Point mutations in a nanobody directed at a Sphingomonas VOC domain-containing protein

The binder covers a patch of β-strands and adjoining loops on a VOC domain-containing protein from Sphingomonas. The strands present valine, leucine, isoleucine and cysteine side chains beside two arginines, while the loops are rich in proline and small residues. All structures and outcomes described here are computed, and none has been confirmed by experiment.

Target sequence: MAVQLSKPQIDVGMIATDIEHALRFYRDLLGFVEVGEVDLPGICHIRRLQCGETIFRIVVPAAVPDQRAHTGAYDAETGLRYLTLTVTNLAEIVASAQAAGYPVPFPPKELRPGVMSAQIADGQGVTVELMQIEPQP

Starting binder, a nanobody (VHH) of 117 residues: QVQLQESGGGLVEAGGSLRLSCLGSGLGFSRFMMGWFRQAPGKEREFVASISVSGSSTNYADSVKGRFTISRDNAKNTVYLQMSSLKPEDTAVYYCAGVDINDYAVWGQGTQVTVSS

Computed backbone of the complex, before any changes:
Amino acid sequence: MAVQLSKPQIDVGMIATDIEHALRFYRDLLGFVEVGEVDLPGICHIRRLQCGETIFRIVVPAAVPDQRAHTGAYDAETGLRYLTLTVTNLAEIVASAQAAGYPVPFPPKELRPGVMSAQIADGQGVTVELMQIEPQP
Amino acid sequence: QVQLQESGGGLVEAGGSLRLSCLGSGLGFSRFMMGWFRQAPGKEREFVASISVSGSSTNYADSVKGRFTISRDNAKNTVYLQMSSLKPEDTAVYYCAGVDINDYAVWGQGTQVTVSS
Repeated sequence: MAVQLSKPQIDVGMIATDIEHALRFYRDLLGFVEVGEVDLPGICHIRRLQCGETIFRIVVPAAVPDQRAHTGAYDAETGLRYLTLTVTNLAEIVASAQAAGYPVPFPPKELRPGVMSAQIADGQGVTVELMQIEPQP
Repeated sequence: QVQLQESGGGLVEAGGSLRLSCLGSGLGFSRFMMGWFRQAPGKEREFVASISVSGSSTNYADSVKGRFTISRDNAKNTVYLQMSSLKPEDTAVYYCAGVDINDYAVWGQGTQVTVSS
């Protein structure tokens, strides 16, 4: 039996080691909206962001994980390695990411008429694919 | 919902040892990052120790490093704080607390630890 969603979005959680580094990318660069915080000093610090109707949690455990995510290509190791945002301002976001010093593994390119794609990386193991799709005539 | 109950507190002489337990009742205990806090009379509550959901990572306040050990047994829904080389300054009410993947936080009611000099 398949899931029957009462909320039509997937929410996402990311384990990070540096809350300010993650916020610079997701809140300040990508414009995810901060909608909540849980701070239990010594246990964890959680910032809840919102992108559209999706909740994106950044979780920083105080008991620091021994392993860190690879920062290489999205297919360099198994697991959830990337997100896709379909946007209307792809070129501007990529330019901002590049100016801030984030990797741009795939610069803006038209894959087919009316479809632009790019990839940027958060520097913490996540690739963000940007897609921009123009309405078809 | 998970509910937390501390036990094992009491009176102990300086240099002694004591083991606190925190029993989690309810489904989902293994989903929680867990920790211990303490509050002495007239002071703010302070962090003591924390442990990851699997038990693979721990964190300690500087004041207790080398003397206290946090551990957990998820099969028994229990977190422990083994306290050694106790000092009068360790006298406090000890609370366990946790937070899960859905950022839900829970606190226990506390257990008194008194270290006589």

Residues are numbered sequentially along each chain, not by an antibody convention. In the starting model, binder F37, F47 and W107 of the framework and M33 of CDR1 lie against target L40 to C44 and P61. In CDR2, S50 and N59 hydrogen-bond to the backbone of target G42, and S57 to that of target V64. In CDR3, V99 rests on target L40 and C44, and N102 and D103 meet the arginine side of the patch. Each round mutates the reference, meaning the best design so far, and is judged against it.

Round 1. Carrying T58P, the complex is predicted to be less stable than the reference. Binder T58, in CDR2, only grazes target A63, yet with proline the binder cannot be placed reliably on the target. Proline restricts the backbone and removes an amide hydrogen, which may disturb the interface residues on either side, binder S57 and N59. The mutation is dropped.

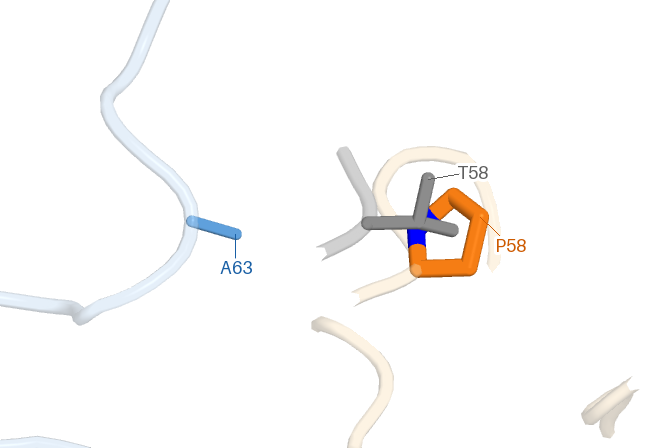
T58P beside target A63, with the old side chain in gray, the new one in orange and target residues in blue. The close-ups each come from a single predicted structure, whose polar contacts are dashed; the description keeps to bonds found in a majority of the models.

Round 2. With T58M introduced, the computed affinity holds about steady. Methionine brushes target A63 as lightly as threonine does, and elsewhere binder D103 gains packing against target R57. The longer, flexible side chain seems to be accommodated without finding useful new surface, and the reference keeps T58.

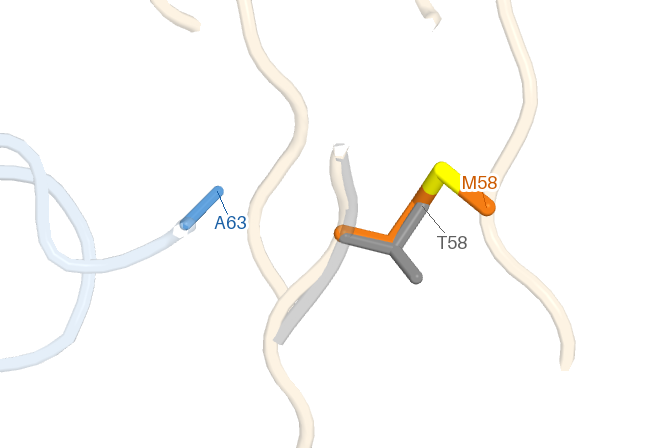
T58M and target A63.

Round 3. Once T58I is made, the binder is expected to grip the target more loosely than the reference does. The light touch on target A63 gives way to an uncertain placement of the whole binder. The contacts do not explain this, and neither branching nor hydrophobicity alone can, since threonine is also β-branched and nonpolar methionine is tolerated. T58 stays.

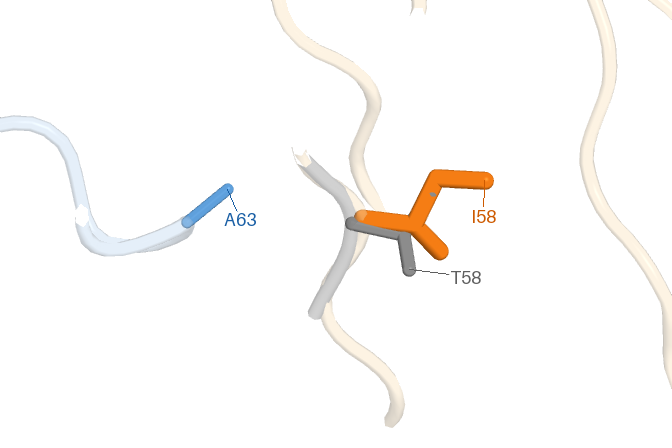
T58I next to target A63.

Round 4. For the S57R variant, the predicted strength of binding stays about the same. Binder S57 in CDR2 lies against target A63 and hydrogen-bonds to the backbone of target V64. Arginine keeps the packing but bonds to the backbone of A63 instead, and binder N59 loses its contact with target A62. Trading one backbone partner for another appears to bring no net gain, so S57 is retained.

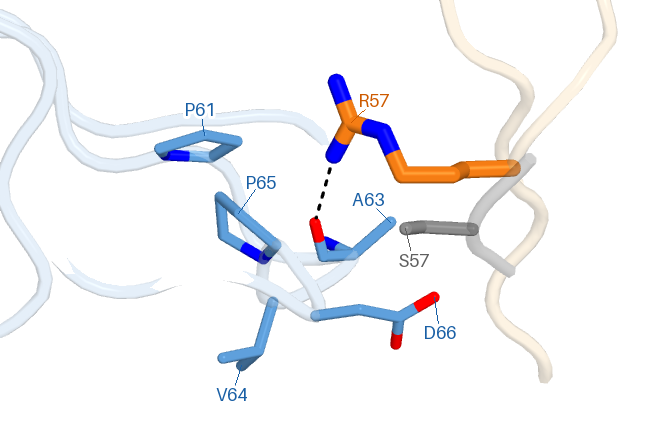
S57R with target P61, A63, V64, P65 and D66.

Round 5. Versus the reference, I101P is predicted to bind about equally well. Binder position 101, in CDR3, has only a glancing contact with target R57, whether it holds isoleucine or proline. The loop apparently accepts a constrained backbone here, but the mutation is not carried forward.

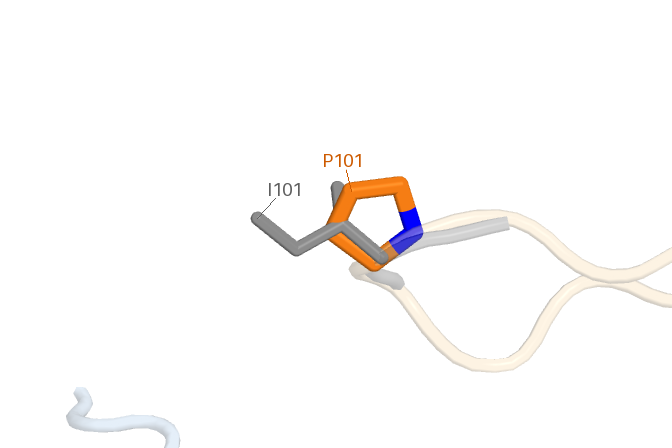
Close-up of I101P, with no target residue near enough to be drawn.

Round 6. G35L renders the modelled binder far less potent at binding the target. Binder G35, at the end of CDR1, just reaches target I43, and the leucine variant has no dependable binding position. Having no side chain, glycine probably leaves room for I43 to settle between binder M33, F37 and S50, in space that leucine would crowd. G35 is kept.

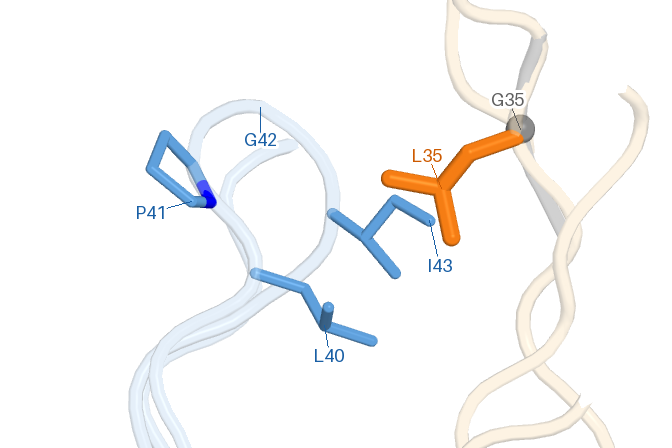
G35L, with the variant laid onto the earlier design's pose, near target L40, P41, G42 and I43.

Round 7. Carrying N102S, the modelled complex appears about as stable as the reference. Binder N102 in CDR3 hydrogen-bonds to target R57, whereas the shorter serine makes no lasting contact with the target. Binder D103 meanwhile gains packing against target R48. The hydrogen bond therefore seems either to be worth little or to be offset by this adjustment. The reference is unchanged.

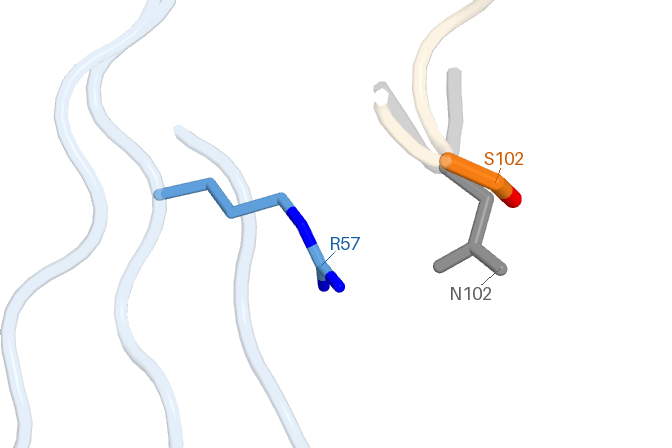
N102S and target R57.

Round 8. With I101A introduced, the predicted affinity remains near that of the reference. Alanine skims target R57 just as isoleucine does, despite lacking most of the side chain. Together with the proline result, this suggests that the side chain at binder position 101 contributes little to the interface. I101 remains in place.

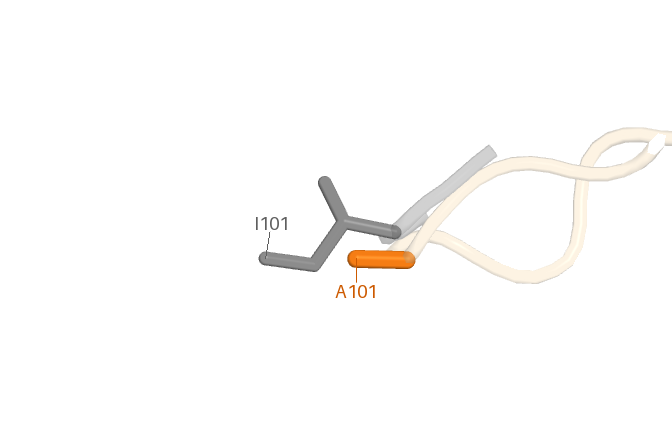
Close-up of I101A, with no target residue within drawing range.

Round 9. Once G98V is made, the binder is expected to hold the target about as tightly as the reference does. Glycine and valine at this CDR3 position both make only marginal contact with target L40, but the surrounding contacts shift. Binder V99 now reaches target V38, binder A105 meets target L40, and binder D103 lies against target R48 in place of V38. Binder N59 loses target A62, and binder N102 loses its hydrogen bond to target R57. Gains and losses seem to cancel, and G98 is retained.

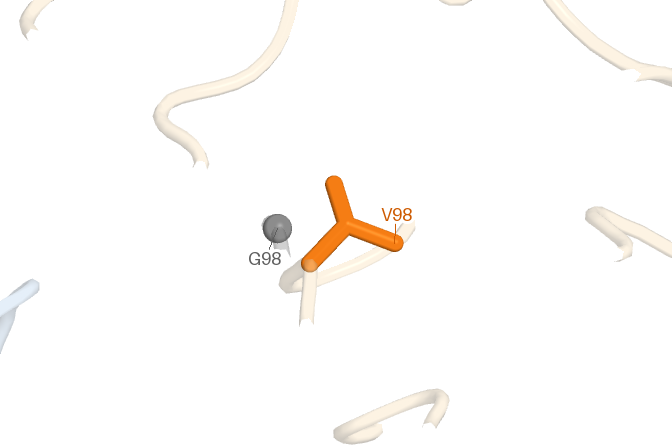
Close-up of G98V, with no target residue close enough to appear.

Round 10. For the S50I variant, the computed strength of binding shrinks sharply. Binder S50 in CDR2 hydrogen-bonds to the backbone of target G42 and sits against target I43, whereas with isoleucine no reliable arrangement of the complex emerges. The mutation removes a hydroxyl and adds bulk where the target loop comes close. Either change could be responsible, and this variant does not separate them. It is discarded.

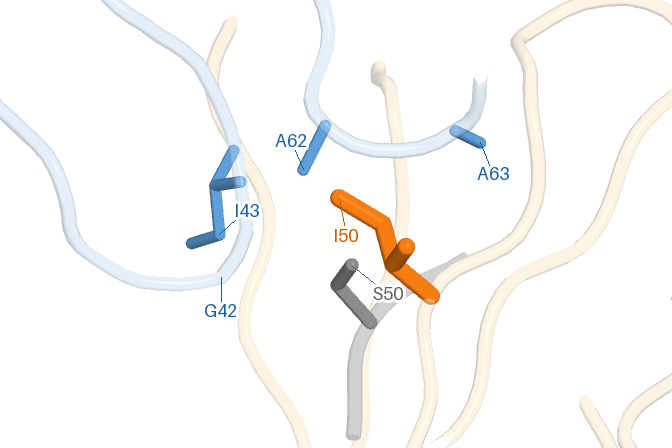
S50I among target G42, I43, A62 and A63.

Round 11. Versus the reference, D103E is predicted to bind better. Binder D103 in CDR3 forms salt bridges with target R48 and R57 and rests against target V38 and I46. Glutamate preserves all of these interactions and also packs against both arginines. Its extra methylene plausibly lets the side chain lie along them while keeping the charges paired. The D103E variant becomes the reference.

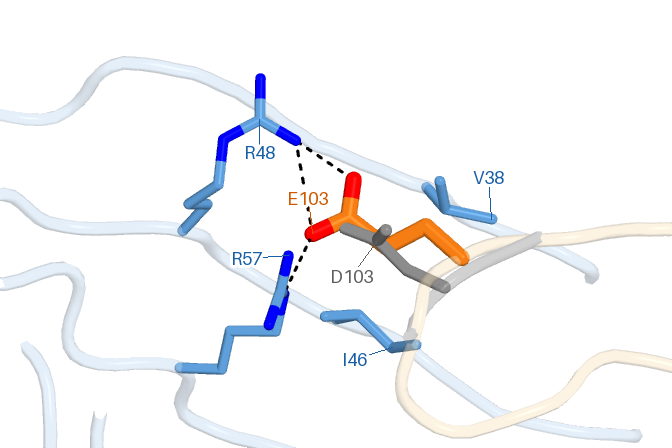
D103E with target V38, I46, R48 and R57.

Round 12. N102M leaves the binder's predicted potency about where it is. In the reference, which now carries E103, binder N102 only brushes target R57, and methionine makes fuller contact with it. The added packing brings no evident benefit. As serine is also neutral in the earlier background, position 102 appears to be a permissive edge of the interface. N102 stays.

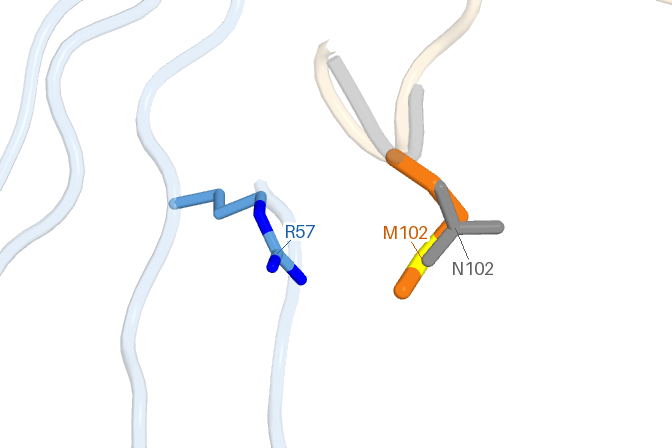
N102M beside target R57.

Round 13. Carrying V99I, the complex is predicted to be more stable than the reference. Binder V99 in CDR3 sits on target L40 and C44, and isoleucine keeps both while extending to target V38. Binder F37 also gains contact with target L40, although binder M33 loses target P61. A slightly larger aliphatic side chain probably fills this hydrophobic strand surface more completely. V99I joins D103E in the reference.

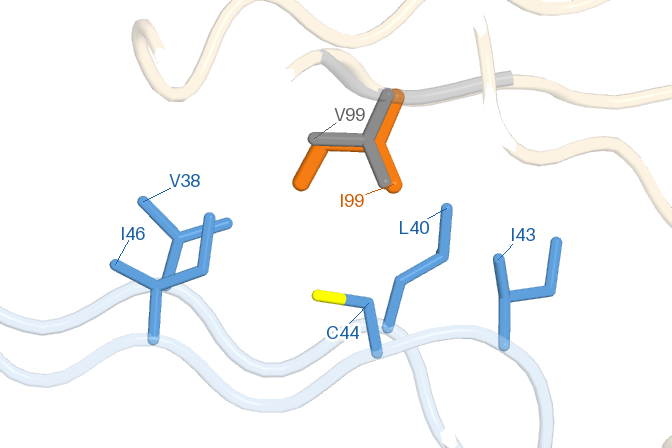
V99I with target V38, L40, I43, C44 and I46.

Round 14. With A105I introduced, the computed affinity rises. Binder A105 in CDR3 has no persistent contact with the target, whereas isoleucine reaches target V38. The contact between binder M33 and target P61 also returns. The larger side chain likely extends the hydrophobic cover over the target strand, and the mutation is carried forward.

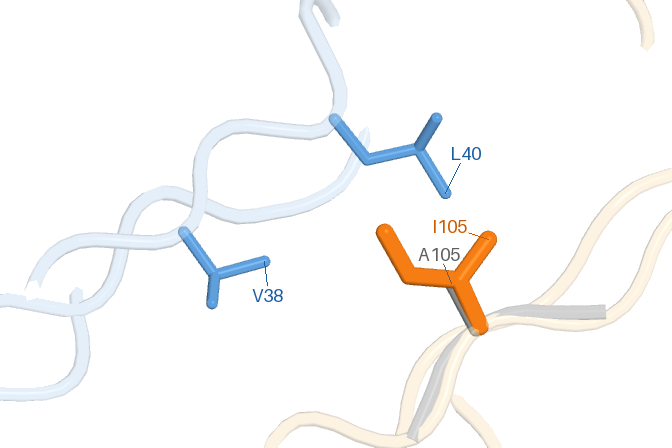
A105I near target V38 and L40.

Round 15. Once I105D is made, the binder is expected to grip the target far more loosely than the reference does. Aspartate loses the contact that binder I105 makes with target V38 and gains no stable partner. Packing is also lost between binder M33 and target P61, binder I99 and target I46, and binder E103 and target R48. A carboxylate is costly to desolvate beside nonpolar residues and may also repel the nearby E103, which could account for the wider loosening. I105 is kept.

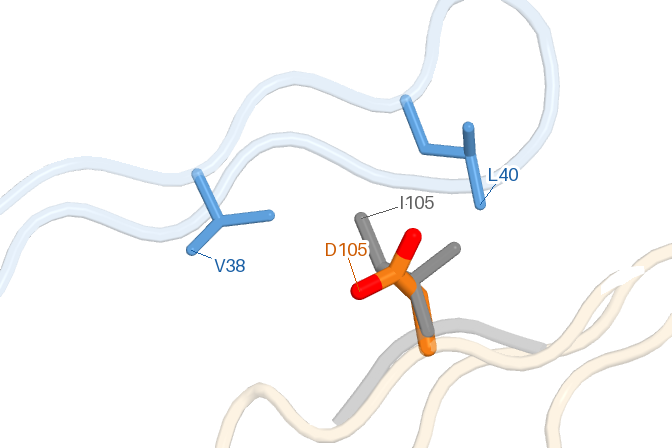
I105D near target V38 and L40.

The best design overall is that of round 14, which combines V99I, D103E and A105I, all in CDR3. Its interface is modelled with confidence, and it is predicted to bind far better than the starting nanobody.

Final binder sequence: QVQLQESGGGLVEAGGSLRLSCLGSGLGFSRFMMGWFRQAPGKEREFVASISVSGSSTNYADSVKGRFTISRDNAKNTVYLQMSSLKPEDTAVYYCAGIDINEYIVWGQGTQVTVSS

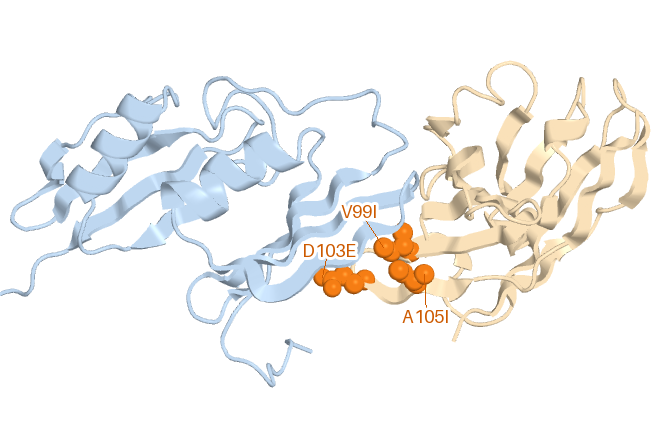
The whole final complex, with the target in pale blue, the binder in pale orange and side chains that differ from the start as orange spheres.

The predictions favor a binder that covers the hydrophobic strand surface of this target and pairs with the arginines beside it. Isoleucine at binder position 99 suits target L40, C44 and I46, and isoleucine at 105 suits target V38. At 103, glutamate is preferred to aspartate for engaging target R48 and R57. Around target P41 to I43, the models favor keeping binder G35 small and S50 small and able to hydrogen-bond. Binder M33, F37, F47, N59 and W107 also carry the modelled interface, though none is varied here. The substitutions tried at binder positions 57, 98, 101 and 102 make little predicted difference. The changes to avoid are bulky side chains at 35 and 50, aspartate at 105, and proline or isoleucine at 58.